# Fitting a minibinder to the helices of an ABM domain

A glycine sits partway along an exposed helix of our target, the ABM domain-containing protein from an Acidimicrobiaceae bacterium. With no side chain, it leaves a low spot beside a methionine, on a helical surface fringed with acidic residues.

The target sequence: MRFIQIIESEGDATQELADVQGYAEMARGDDTVKVERVTVCSDRNRPGVVVSIAEFASWESAKQNDEHEITQEASEAAPDGTTYRDLDVHGVVEIGD

The starting minibinder, 63 residues long: MSIIERIIDAVYAKFWYLVKQGADYELKRIYFRAYLRLRKMQHNPSEVIEILEELEEEVKPYQ

Every structure and binding effect here is computed, not measured.

At the start, the binder's first helix lays Phe15 and Trp16 against that glycine, target Gly22. Its second helix adds Phe32 there, while Arg29, Arg33 and Arg39 pair with the surrounding acids. Each round makes one or more changes to the current lead, the best design so far.

## Around the glycine

Swapping in p.Phe15Asn + p.Arg29Lys is predicted to leave a far weaker binder. Binder Phe15 covers target Gly22 and Met26, and Arg29 forms salt bridges with target Glu69 and Glu73, but the variant has no reliable placement. Lysine keeps the charge, making the lost ring the likelier cause, though neither change is isolated.

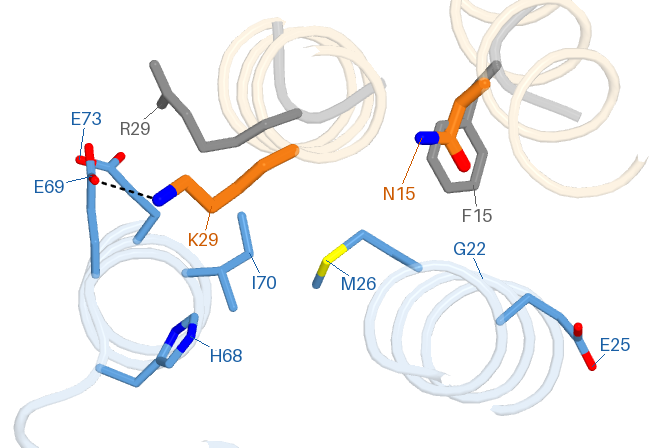
Changes p.Phe15Asn + p.Arg29Lys near target Gly22, Met26, Glu69 and Glu73, with old side chains gray, new ones orange and target residues blue. The close-ups each come from a single predicted structure, whose polar contacts are dashed; only those that persist from model to model count as bonds in the text.

The p.Val19Asn + p.Arg29Gln + p.Phe32Met + p.Arg39Met variant shows greatly reduced predicted binding. It replaces a valine touching target Glu25, two salt-bridging arginines, and a ring seated among target Gly22, Tyr23, Met26 and Ile70. No trustworthy complex emerges, and the blame cannot be divided.

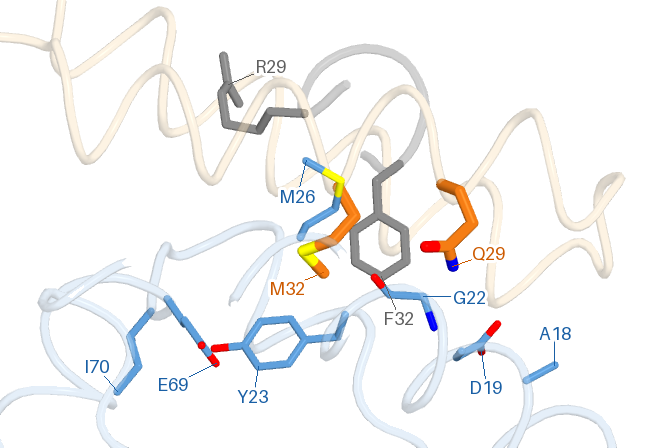
Changes p.Arg29Gln + p.Phe32Met near target Gly22, Tyr23, Met26, Glu69 and Ile70.

With p.Tyr12Arg, the modelled binder appears to hold the target more tightly, and becomes the current lead. The tyrosine's hydrogen bond to the backbone of target Ala18 gives way to an arginine that only grazes Gln15. Elsewhere, binder Lys40 gains a salt bridge with target Asp80, while Arg39 leaves target Gln15. Extra positive charge may suit this acidic surface, but the local contacts explain little.

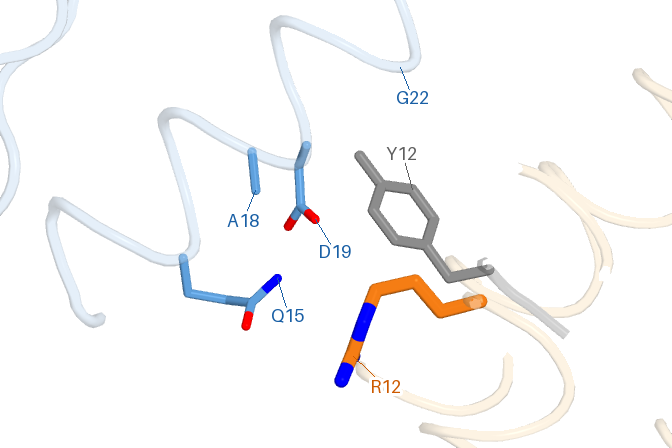
Change p.Tyr12Arg beside target Gln15, Ala18 and Asp19.

Set against the current lead, p.Phe32Val is far inferior in predicted binding. The variant cannot be placed with confidence. Short, branched valine probably cannot fill the space that phenylalanine occupies between target Gly22, Tyr23, Met26 and Ile70.

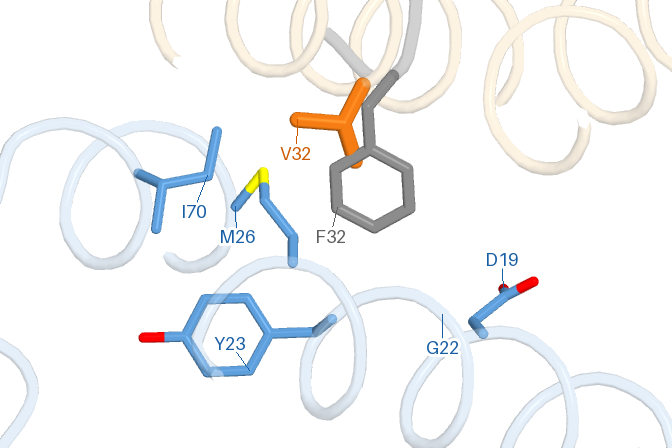
Change p.Phe32Val among target Gly22, Tyr23, Met26 and Ile70.

## Along the binder's second helix

The next change, p.Lys28Ile, is predicted to underperform the current lead. Either side chain rests against target Met26, although binder Lys40 loses its bridge to target Asp80. A greasier residue brings no apparent benefit, and the local contacts do not explain the drop.

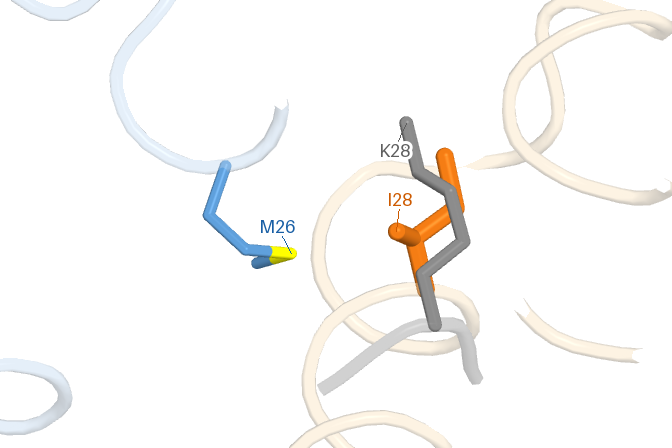
Change p.Lys28Ile beside target Met26.

For p.Arg29Tyr + p.Leu36Phe + p.Lys40His + p.Val59Thr, the computed verdict is improved binding, and all four carry forward. Binder Tyr29 trades salt bridges for packing along target Glu69, Ile70 and Glu73, with a hydrogen bond to Glu73. Binder Phe36 adds target Asp19 and Glu73 to the leucine's Ala74 and Ala77. Binder His40 lies against target Glu76 and Ala77, giving up links to Ala78 and Asp80, while position 59 makes no lasting contact. Broader packing may outweigh the lost charge pairs.

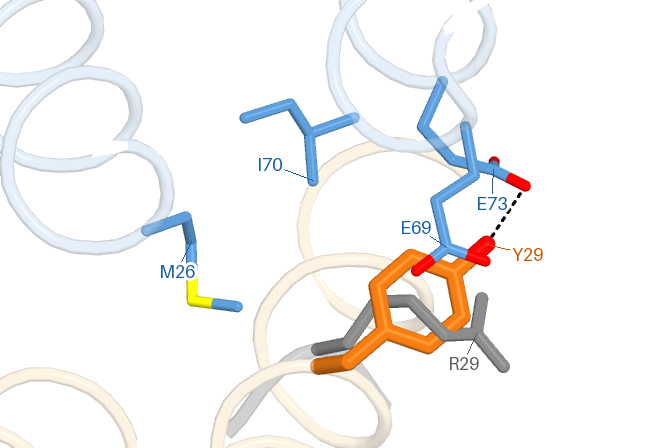
Change p.Arg29Tyr beside target Met26, Glu69, Ile70 and Glu73.

Introducing p.Arg33Asn + p.His40Asn is expected to leave a much weaker binder. Binder Arg33 forms a salt bridge with target Glu73, which asparagine hardly reaches, and Asn40 keeps target Ala77 but loses Glu76. Both replacements may simply be too short.

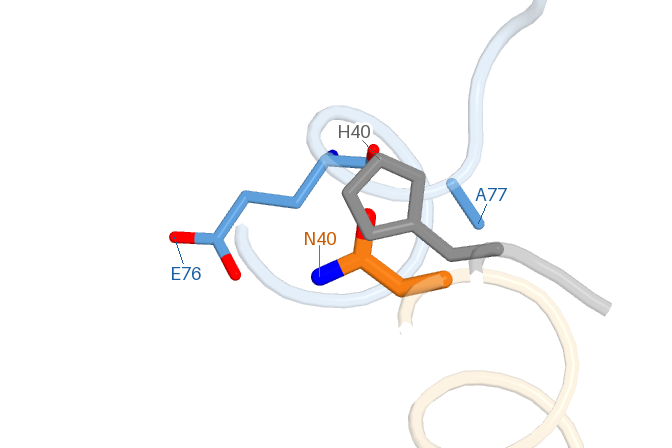
Change p.His40Asn beside target Glu76 and Ala77.

The p.Lys28Arg + p.Arg39Tyr variant shows sharply reduced binding in the prediction. In the current lead, Lys28 touches target Met26 and Arg39 pairs with target Asp19. Tyrosine cannot supply that charge, but without a dependable bound structure, either change could be responsible.

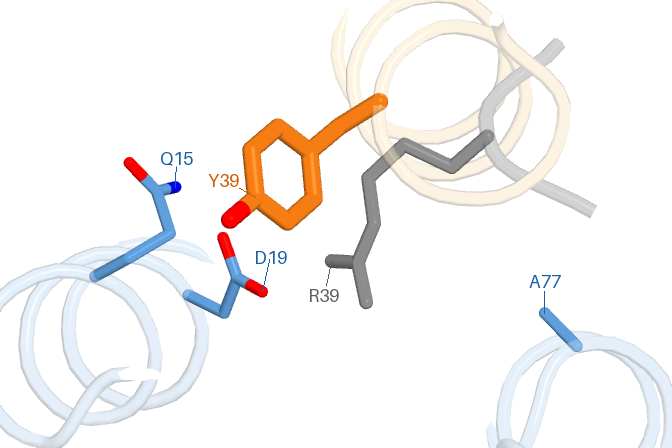
Change p.Arg39Tyr near target Gln15, Asp19 and Ala77.

With p.Arg39Asn alone, the modelled binder appears to bind less tightly. The salt bridge to target Asp19 dwindles to a glancing contact, suggesting that this acid benefits from a positive partner.

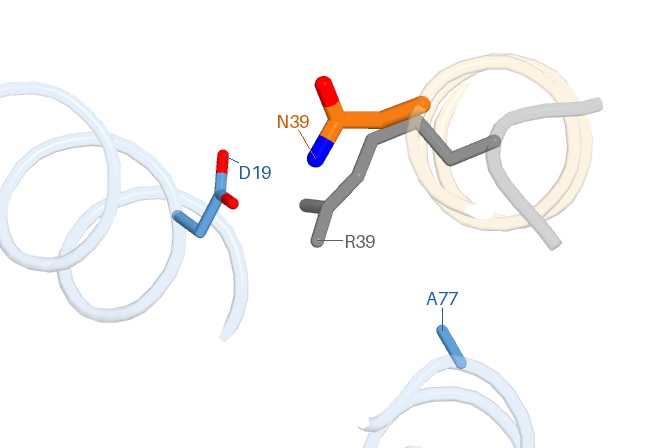
Change p.Arg39Asn near target Asp19 and Ala77.

## The methionine and the acidic rim

Compared with the current lead, p.Arg12Ser + p.Lys28Arg has far inferior computed binding. Binder Arg12 only brushes target Gln15 and Asp19, and Lys28 leans on target Met26, yet replacing them leaves no convincing placement. Lost charge at 12 or a bulkier group at 28 could be the cause.

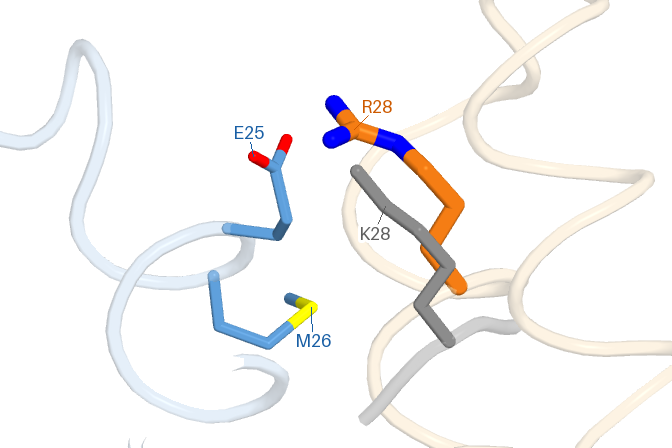
Change p.Lys28Arg beside target Glu25 and Met26.

The pair p.Phe15Leu + p.Arg39Met is predicted to trail the current lead by a wide margin. Neither new residue keeps a stable contact, so the packing of binder position 15 on target Gly22 and Met26 goes, as does the bridge to Asp19. Binder Lys28 also leaves target Met26. New contacts from binder Trp16 to target Ala18 and binder Tyr25 to target Glu69 apparently cannot compensate.

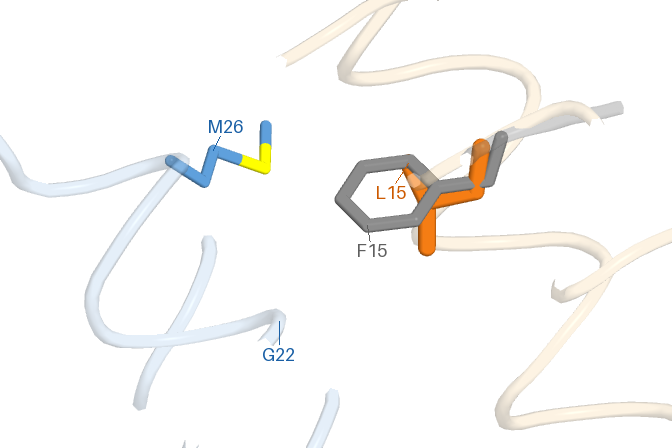
Change p.Phe15Leu beside target Gly22 and Met26.

For p.Tyr25His + p.Phe36Tyr, predicted binding is about unchanged, and the current lead stays. Binder His25 keeps target Met26 but loses the tyrosine's hydrogen bond to Glu69. Binder Tyr36 keeps target Glu73, Ala74 and Ala77 but loses Asp19. Both positions seem to tolerate another ring.

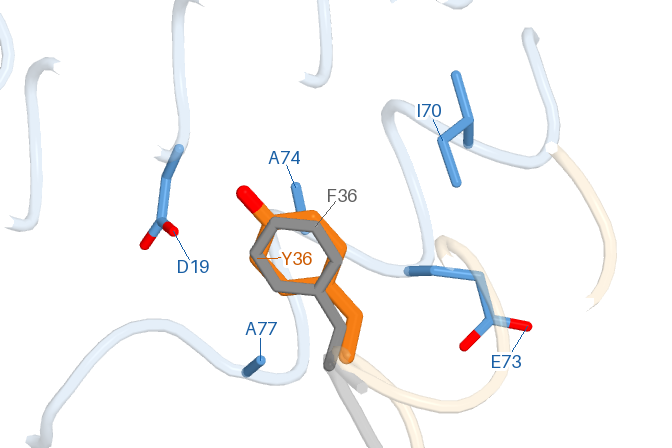
Change p.Phe36Tyr near target Asp19, Glu73, Ala74 and Ala77.

Swapping in p.Tyr35Met + p.His40Lys is predicted to give a stronger binder, which becomes the current lead. Binder Met35 surrenders hydrogen bonds to target Gln15 and Asp19, only skimming the latter. The restored Lys40 bonds to the backbone of target Ala78 and pairs with Asp80. Binder Arg12 and Arg39 gain bridges to target Asp19 and Glu16, respectively, while Arg33 loses its bridge to target Glu73. The gain may come from this rearranged charge network.

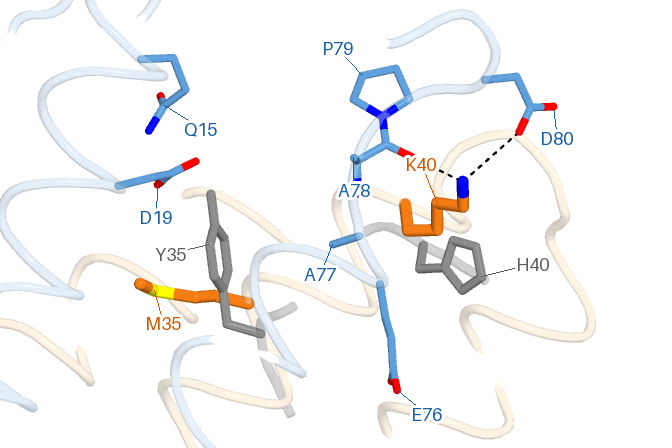
Changes p.Tyr35Met + p.His40Lys near target Gln15, Asp19, Ala78 and Asp80.

## Across the two target helices

The p.Tyr29Asn + p.Phe32Ile + p.Phe36Met + p.Lys40Tyr variant shows much poorer predicted binding. It removes rings that together span both target helices, along with the lysine paired with target Asp80, and finds no credible bound position. The earlier valine result makes binder position 32 a suspect, though not the only one.

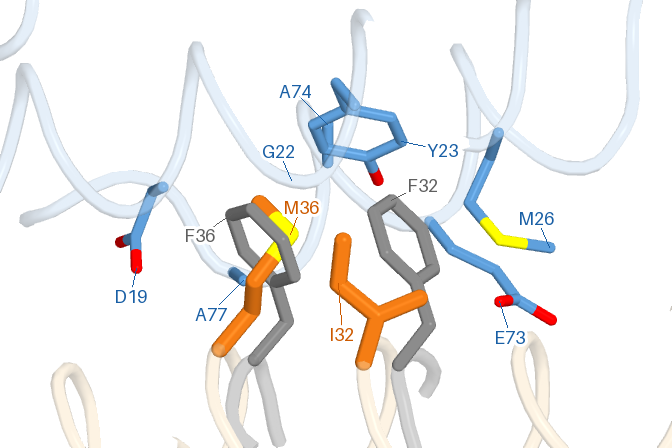
Changes p.Phe32Ile + p.Phe36Met near target Gly22, Tyr23, Met26, Ala74 and Ala77.

With p.Tyr29Val + p.Phe32Met, the modelled binder appears to bind far less tightly. Binder Val29 makes only faint contacts and loses the hydrogen bond to target Glu73. Binder Met32 keeps target Met26 and Ile70 but misses Gly22 and Tyr23. Among other shifts, binder Arg33 regains its bridge, Lys40 loses its own, and Glu26 approaches the like-charged target Glu69. Thinner central packing is a plausible cause.

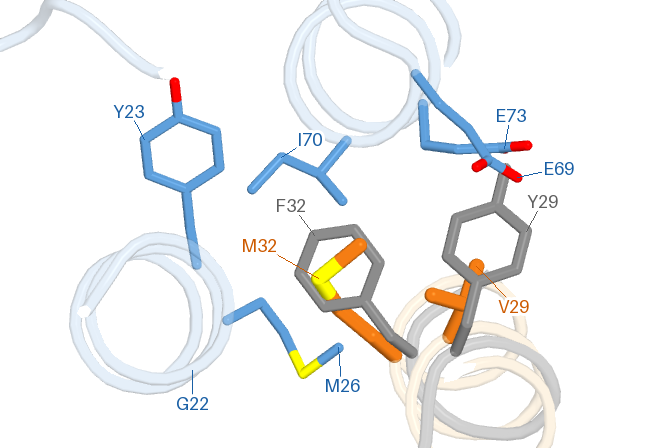
Changes p.Tyr29Val + p.Phe32Met near target Gly22, Tyr23, Met26, Ile70 and Glu73.

Set beside the current lead, p.Trp16Leu is far inferior in computed binding. The tryptophan spreads over target Gln21, Gly22 and Glu25, whereas leucine finds no consistent contact. This shallow patch probably needs a broad, flat side chain.

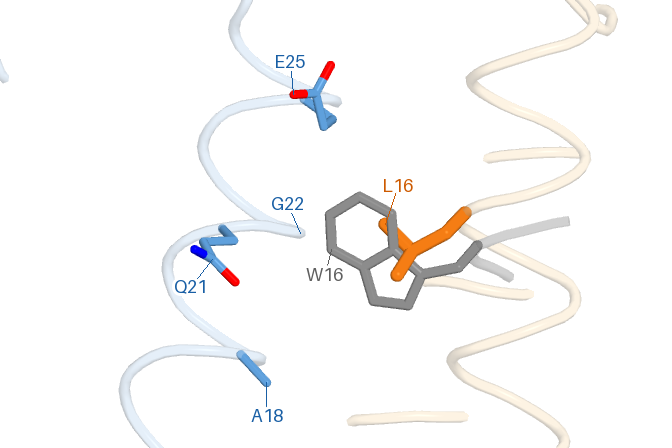
Change p.Trp16Leu beside target Gln21, Gly22 and Glu25.

The pair p.Phe36Leu + p.Arg39Asn is predicted to outperform the current lead, and is kept. Binder Leu36 holds the ring's contacts with target Asp19, Ala74 and Ala77 and adds Glu73. Binder Asn39 replaces bridges to target Glu16 and Asp19 with a hydrogen bond to Asp19. Binder Arg12 also gains contact with target Ala18 and a bond to the Gln15 backbone. Asn39 alone was unfavorable earlier, so context seems to matter: perhaps Arg12 now supplies the charge that target Asp19 needs, or the leucine offsets the cost.

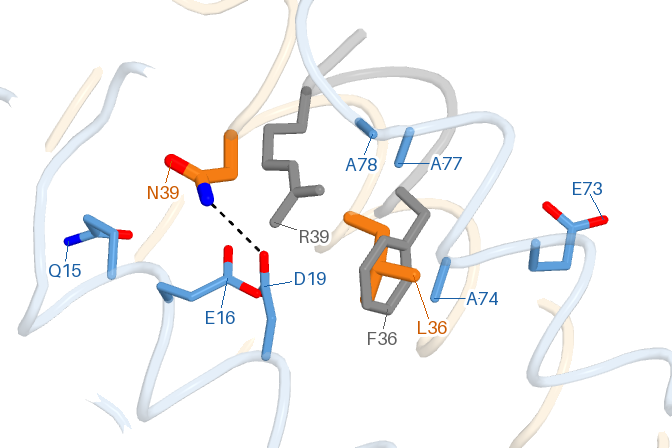
Changes p.Phe36Leu + p.Arg39Asn near target Glu16, Asp19, Glu73, Ala74 and Ala77.

## The whole interface

That variant is the best overall, with far better predicted binding than the start. Its net changes are p.Tyr12Arg + p.Arg29Tyr + p.Tyr35Met + p.Arg39Asn + p.Val59Thr.

The final sequence: MSIIERIIDAVRAKFWYLVKQGADYELKYIYFRAMLRLNKMQHNPSEVIEILEELEEETKPYQ

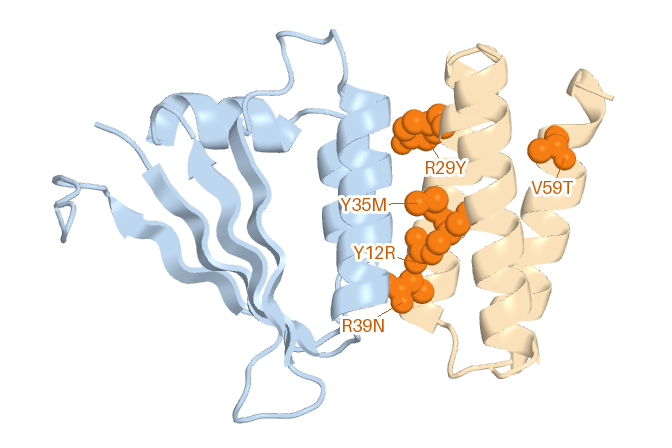
The final complex, with the target pale blue, the binder pale orange and side chains that differ from the start as orange spheres.

The predictions favor an aromatic core around target Gly22 and Met26. Single changes make the clearest case for binder Phe32 and Trp16, while support for Phe15 and Tyr29 comes from combined changes. Binder position 36 accepts leucine or a ring over target Ala74 and Ala77.

At the rim, they favor positive or hydrogen-bonding partners: binder Arg12 and Asn39 at target Asp19, binder Arg33 along target Glu73, and binder Lys40 by the target backbone around Ala77. Lysine remains the best option tried at binder position 28. They argue against shrinking the central rings or leaving target Asp19 without a positive partner.